A binder for this site has to cover exposed hydrocarbon while also accommodating the polar and charged groups right beside it. The target is a methylated-DNA--[protein]-cysteine S-methyltransferase from Methanosarcinaceae, and the surface in question combines a largely hydrophobic helix face, a proline-containing loop and a second helix rich in charged side chains.

The target sequence is: MSTVRIDLLCQDFVKYISGRKRDFSEYDLDLSHLTEFEQMVLNETREIPYGETITYSELAKRIKKPRASQAVGKVLSKNPYPIVIPCHRVVSKSGLGGFGGGFNPQKLEEKKKLIELEKNYKKDKI

The starting design is a helical minibinder of 66 residues: PSLKRKTRILSDFAEKRDPKTAERVREAMREHEDNPEGMFVHVFVIVGLNFPLDQVEEVLAEVEAN

Here is the predicted structure of the unmutated complex.
Amino acid sequence: MSTVRIDLLCQDFVKYISGRKRDFSEYDLDLSHLTEFEQMVLNETREIPYGETITYSELAKRIKKPRASQAVGKVLSKNPYPIVIPCHRVVSKSGLGGFGGGFNPQKLEEKKKLIELEKNYKKDKI
Amino acid sequence: PSLKRKTRILSDFAEKRDPKTAERVREAMREHEDNPEGMFVHVFVIVGLNFPLDQVEEVLAEVEAN
Repeated sequence: MSTVRIDLLCQDFVKYISGRKRDFSEYDLDLSHLTEFEQMVLNETREIPYGETITYSELAKRIKKPRASQAVGKVLSKNPYPIVIPCHRVVSKSGLGGFGGGFNPQKLEEKKKLIELEKNYKKDKI
Repeated sequence: PSLKRKTRILSDFAEKRDPKTAERVREAMREHEDNPEGMFVHVFVIVGLNFPLDQVEEVLAEVEAN
């Protein structure tokens, strides 16, 4: 499914990395191998608007599992499609939280770069 | 097959230029071993964040051509 659209995805990624606002919600992803809970988490994460962040506990509340914020974090640490599923937009109350499964400094720097990129996006669509 | 080739182009790009980024790319490839689409997406993100945009655009032209 998504293989057919890889060249469109590449074009969108180049624009995104250059600081342009891009909407990845139109890409069909095959999440059928994941549990129902995992799919709920990843699908709700896709709803977080570009340039915004929410906390792990707020995401848990949105999927009607308000006590599951640690489980939400675990699902997001295994996100199979970074950027397309914007797990970088989910943060802890006290900071960025984990990215890619923990406190790896390079992974946290990548998360910071993505959040800053979206906050400073170019309004020009060209 | 073509996703694996495209991912290898990006991986080779990083290997030739920055050992720290290359290790991160290898880590991501291990994380997505059974998911060629996710592997490509993640490796592309790593390369896109860690190299100048003109170099990223150049390697992606090679990726799209293959």

All structures and outcomes here are computed by a prediction model rather than measured, so real binding may differ. Each mutant is built on the running best and compared with it, and edits are always to the binder.

The first mutant, V41L+V45Y, is predicted to leave binding about the same. Both positions lie in binder helix 3. L41 keeps the valine's contacts with target F13 and Y81 and trades P82 for L9 and V84, while Y45 adds target P82 to the existing contact with I83. The packing seems to be redistributed without net benefit, and the starting design remains the running best.

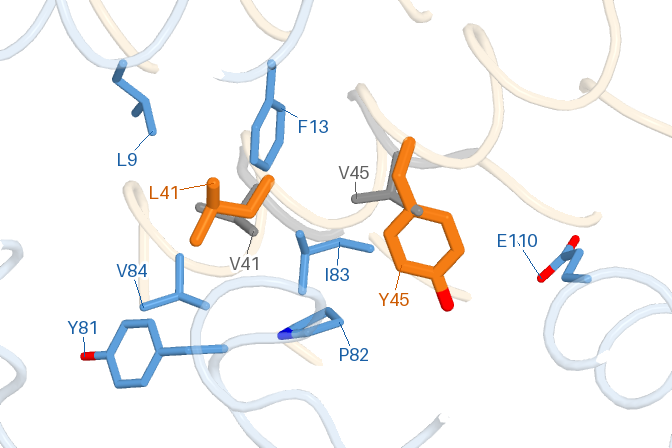
V41L+V45Y near target F13, Y81, P82 and I83, with old side chains in gray, new ones in orange and target residues in blue. Dashes in these pictures mark polar contacts in a single prediction; the discussion ignores those that don't recur across predictions.

E64Q, in helix 4, is predicted to strengthen binding and is carried forward. Glutamate and glutamine both rest against target C10, so that contact does not explain the gain. Removing a negative charge near target D7 may help. Elsewhere, binder T21 picks up a hydrogen bond to target Q106.

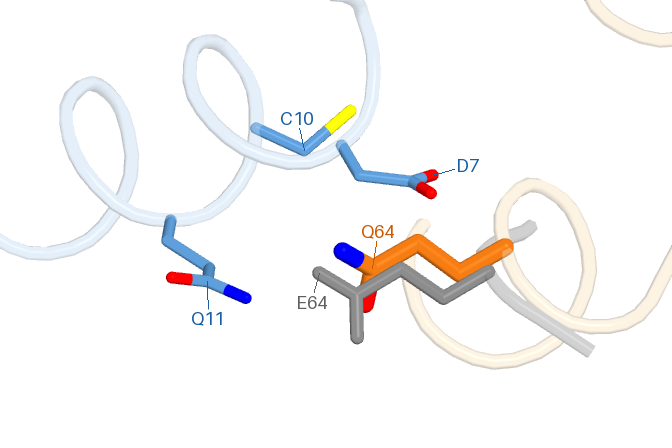
E64Q beside target D7, C10 and Q11.

With L49F, predicted binding weakens, so the leucine stays. From helix 3, L49 lies against target E110 and L114 and makes a backbone hydrogen bond to K113. The phenyl ring keeps L114 and reaches target Y16, I17 and L117, but the links to E110 and K113 disappear. Extra hydrophobic contact apparently does not repay their loss.

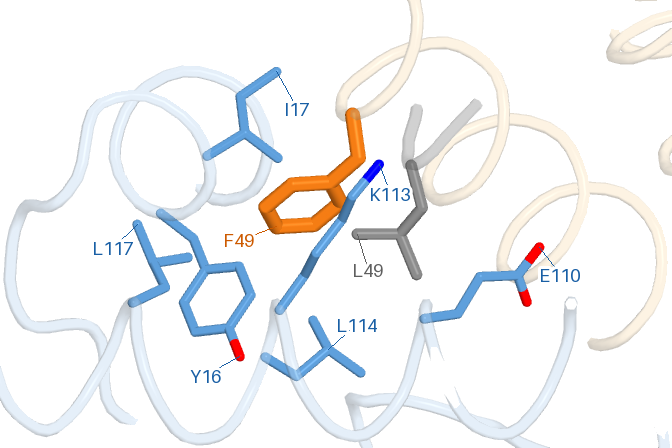
L49F among target Y16, I17, E110, K113, L114 and L117.

D12E+H42T is predicted to strengthen binding greatly, and both edits join the running best. Position 12, in helix 1, has no lasting contact with the target before or after. In helix 3, threonine keeps the histidine's contact with target P82 and adds a hydrogen bond to the backbone of P80, while binder E31 gains a salt bridge to target K107. A short hydroxyl side chain suits an exposed loop carbonyl, which makes H42T the likelier contributor, though neither edit is tested alone.

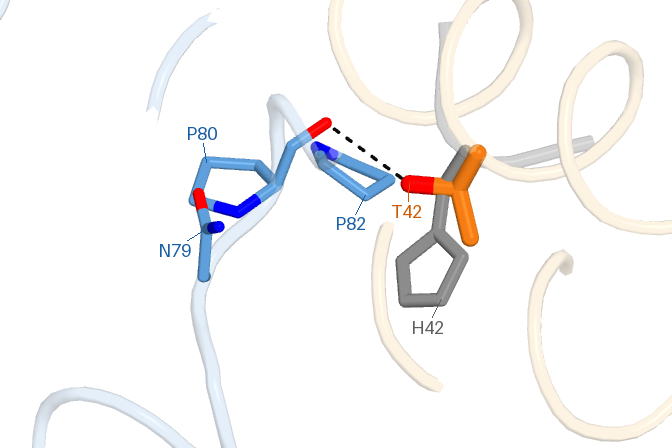
H42T next to target N79, P80 and P82.

For E37T+L49R, the model expects much weaker binding, and the pair is dropped. In helix 3, E37 touches target M1 and Y81, whereas threonine reaches only Y81. R49 retains target L114 but gives up the leucine's packing with E110 and the backbone bond to K113, and it forms no salt bridge with E110 in return. Either edit, or both, could be responsible.

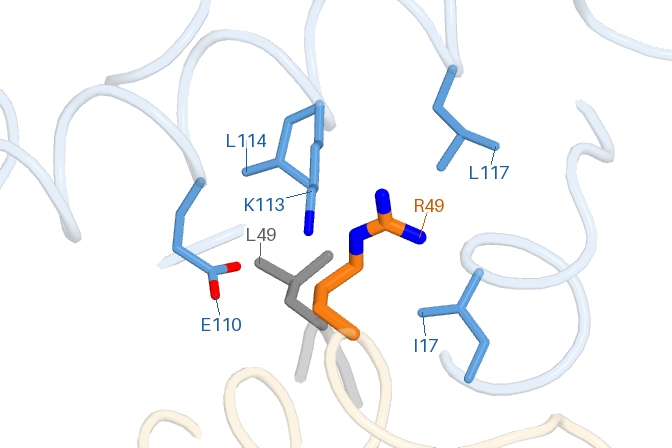
L49R with target I17, E110, K113, L114 and L117.

L53F is predicted to weaken binding. This helix 4 leucine sits against target I17 and S18, and the phenylalanine shifts to V14 and S18. The hydrogen bond from binder T42 to target P80 also goes, suggesting that the change affects how the binder sits well beyond the edited position.

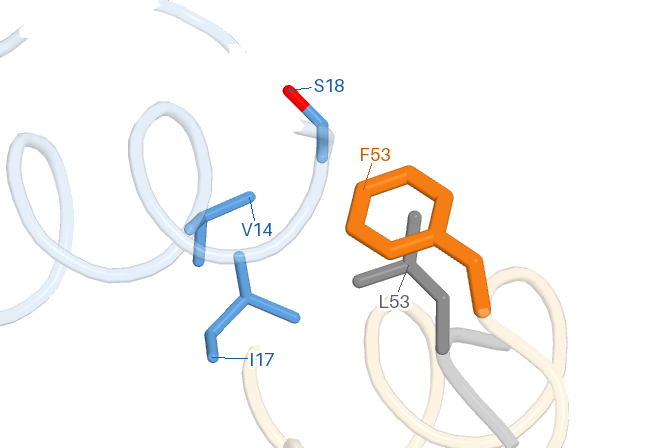
L53F beside target V14, I17 and S18.

L53Y brings a large drop in predicted binding. Of the leucine's partners, target I17 and S18, tyrosine keeps only S18, and binder F40 and V41 lose touch with target I6 and Y81, respectively. A long, flat ring with a polar tip seems a poor substitute for leucine at this edge of the hydrophobic face.

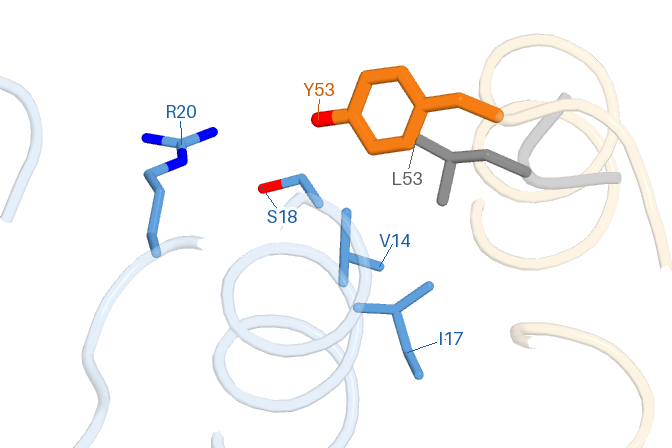
L53Y near target V14, I17, S18 and R20.

The mutant T42D+V56M is expected to weaken binding and is set aside. Aspartate still touches target P82, but as a carboxylate it cannot donate the hydrogen bond that threonine gives to the P80 backbone. In helix 4, V56 only grazes target V14 and I17, and methionine finds no steady partner. The missing hydrogen bond is a plausible cause, although the two edits cannot be separated.

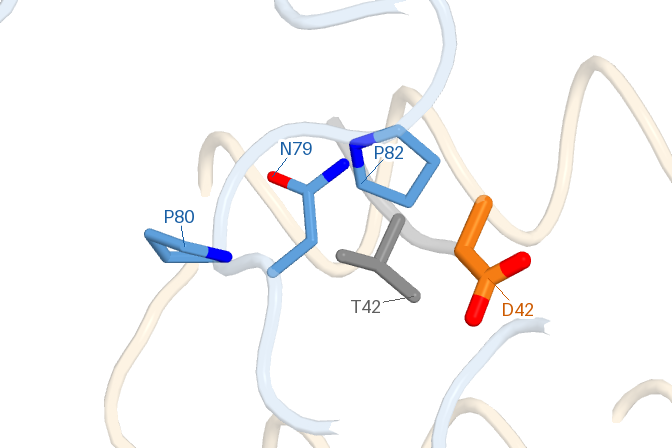
T42D alongside target N79, P80 and P82.

G38K sharply weakens modelled binding. The glycine, in helix 3, just brushes target P80 and Y81. Lysine packs against N79 and P80 and hydrogen bonds to the N79 backbone, yet binder H32 loses its own contact with P80. The new contacts probably come at the price of crowding a spot where the helix runs close to the loop.

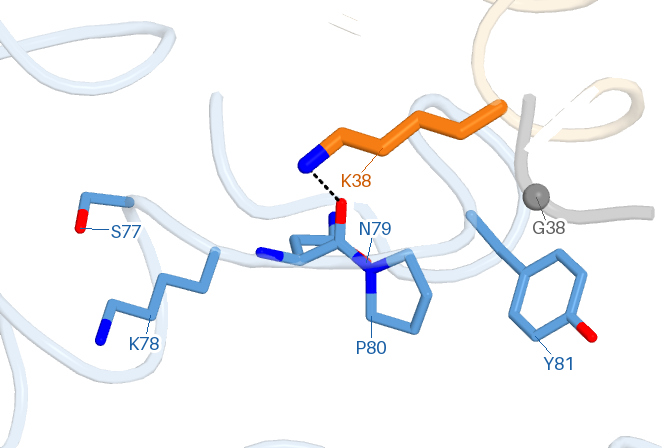
G38K with target S77, K78, N79, P80 and Y81.

Q64M is predicted to weaken binding, so glutamine is retained. In the running best, Q64 lies against target D7, and methionine extends this to C10 and Q11. Meanwhile, binder T42 loses its bond to target P80 and binder V45 leaves P82. Since glutamine fares better than both glutamate and methionine, this position may prefer a side chain that is polar but uncharged.

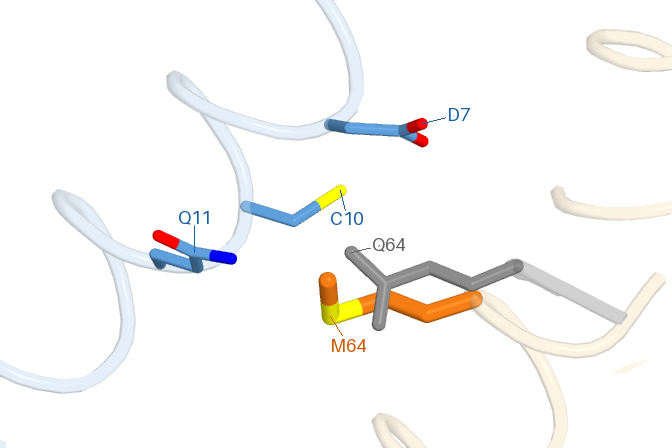
Q64M beside target D7, C10 and Q11.

Predicted binding also falls with R24Q, in helix 2. The arginine lies along target Q106 and K107 and forms a salt bridge with E110. Glutamine hydrogen bonds to Q106 and E110 and avoids placing a positive charge near K107, but loses the packing against that lysine. The salt bridge and the longer side chain appear to be worth more than the neutral bonds replacing them.

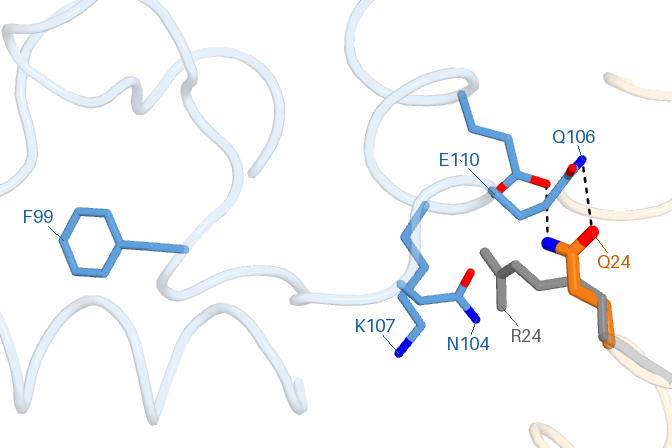
R24Q near target Q106, K107 and E110.

R24D is expected to weaken binding severely. The short aspartate loses the packing against target Q106 and K107, and it puts a negative charge near E110 where the salt bridge was. The order of arginine, then glutamine, then aspartate fits the idea that E110 sets the charge preference here, despite the neighbouring lysine.

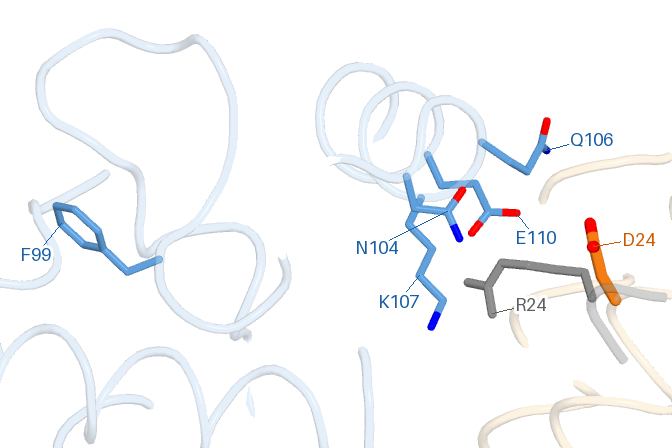
R24D with target N104, Q106, K107 and E110.

With L53S, the prediction is for weaker binding. Serine loses the leucine's contacts with target I17 and S18 and makes no steady ones of its own. Together with the aromatic mutants, this suggests that position 53 suits a medium-sized aliphatic side chain, and leucine stays.

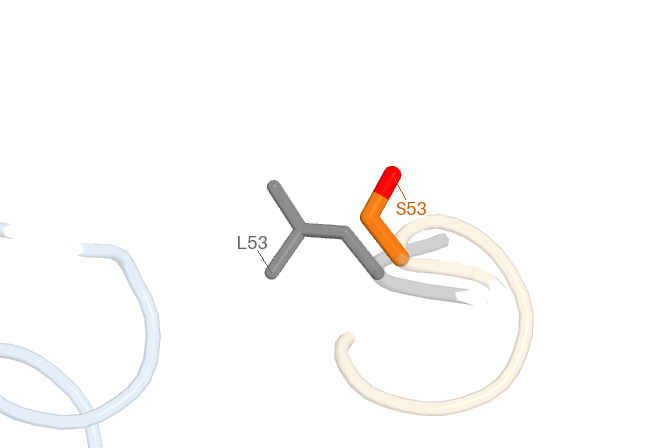
L53S, with the old binder laid onto the new pose and no target residue close enough to draw.

E37D weakens binding in the model. Aspartate preserves the charge but is one methylene shorter, and it holds target Y81 while losing M1. The bond from binder T42 to target P80 is lost too. Threonine also misses M1 in the earlier double mutant, so reach seems to matter at this position.

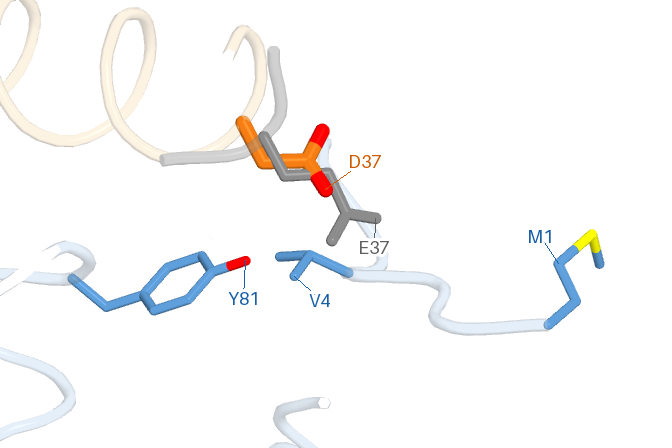
E37D among target M1, V4 and Y81.

G38L is predicted to weaken binding greatly. Where glycine hardly meets the target loop, leucine presses on P80 and P82, and binder H32 again loses P80. A charged and a hydrophobic replacement fare similarly, which points to lack of room as the likely problem.

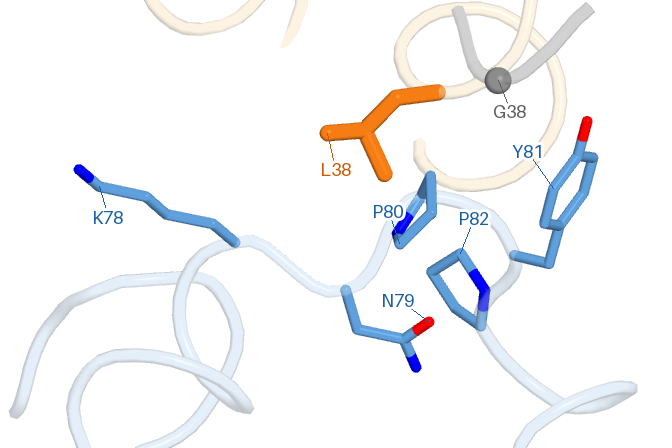
G38L alongside target K78, N79, P80, Y81 and P82.

For V45W, computed binding is much weaker. The valine sits in the middle of the interface against target F13, P82 and I83. Tryptophan keeps the loop residues and stretches to target F99 and E110, but leaves F13, and binder T42 loses its bond to P80. Tyrosine is tolerated here in an earlier background alongside V41L, so the trouble may be the particular bulk and shape of the indole.

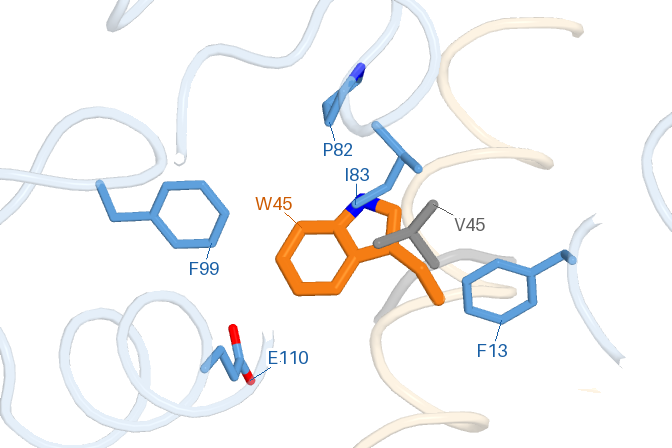
V45W among target F13, P82, I83, F99 and E110.

F44V makes little difference to predicted binding and is not adopted. In helix 3, F44 covers target C10 and F13, while valine touches only F13, so the full ring seems dispensable. This mutant also loses the hydrogen bonds from binder T21 to target Q106 and from binder T42 to target P80. Their loss alone is therefore unlikely to explain the poorer mutants that share it.

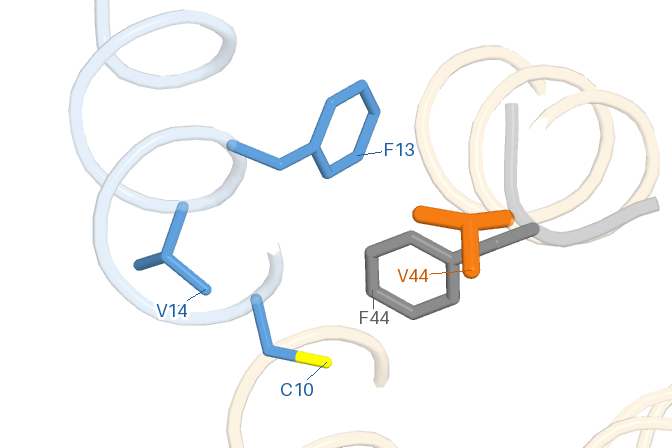
F44V beside target C10, F13 and V14.

G48L is predicted to strengthen binding and is kept. This helix 3 glycine only skims target F13 and I17, whereas leucine packs against F13, V14 and I17. It probably fills a vacant space over the hydrophobic face. The gain comes even though binder L53 loses target I17, and binder E31 exchanges its salt bridge with target K107 for packing against K78.

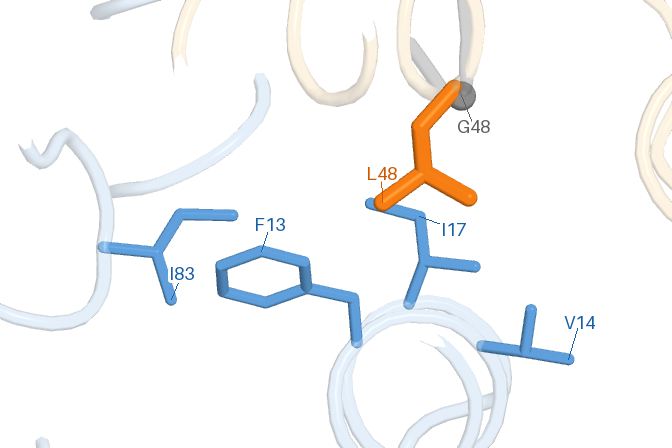
G48L with target F13, V14, I17 and I83.

The best design overall is D12E+H42T+G48L+E64Q, which has a confidently modelled interface and is predicted to bind far more strongly than the start.

Its sequence is: PSLKRKTRILSEFAEKRDPKTAERVREAMREHEDNPEGMFVTVFVIVLLNFPLDQVEEVLAEVQAN

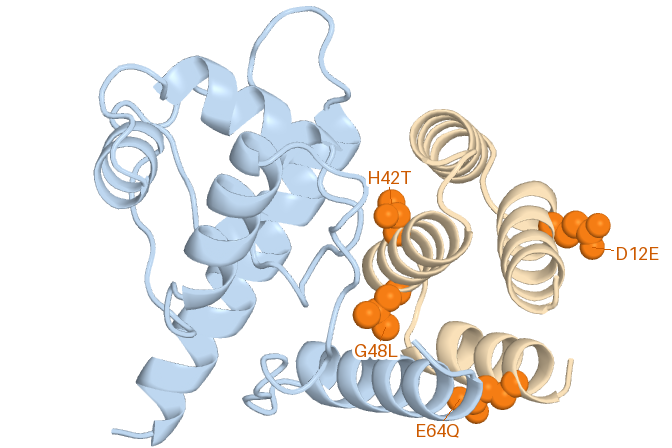
The whole final complex, with the target in pale blue, the binder in pale orange and side chains that differ from the start as orange spheres.

For this target, the predictions favor an interface carried by binder helix 3. Its F40, V41, F44, V45 and L48 form a hydrophobic strip over target I6, C10, F13, V14 and I17 and the loop from Y81 to I83. Leucine is favored at binder positions 48, 49 and 53, and valine is enough at 45, while 44 accepts either phenylalanine or valine. The two starting glycines in this helix call for opposite treatment: position 48 faces hydrophobic surface and benefits from a side chain, but position 38 faces the loop and does best without one.

Around that strip, the favored binder has arginine at 24 to pair with target E110, a full-length glutamate at 37 to reach target M1 and Y81, a neutral amide at 64 beside target D7, and probably a small hydrogen bond donor at 42 for the target's P80 backbone. The predictions argue against negative charge at binder position 24, bulk at 38, tryptophan at 45, aromatic rings at 49 or 53, and shrinking 53 to serine. Added contacts alone are a poor guide here, so check what a larger side chain displaces as well as what it touches.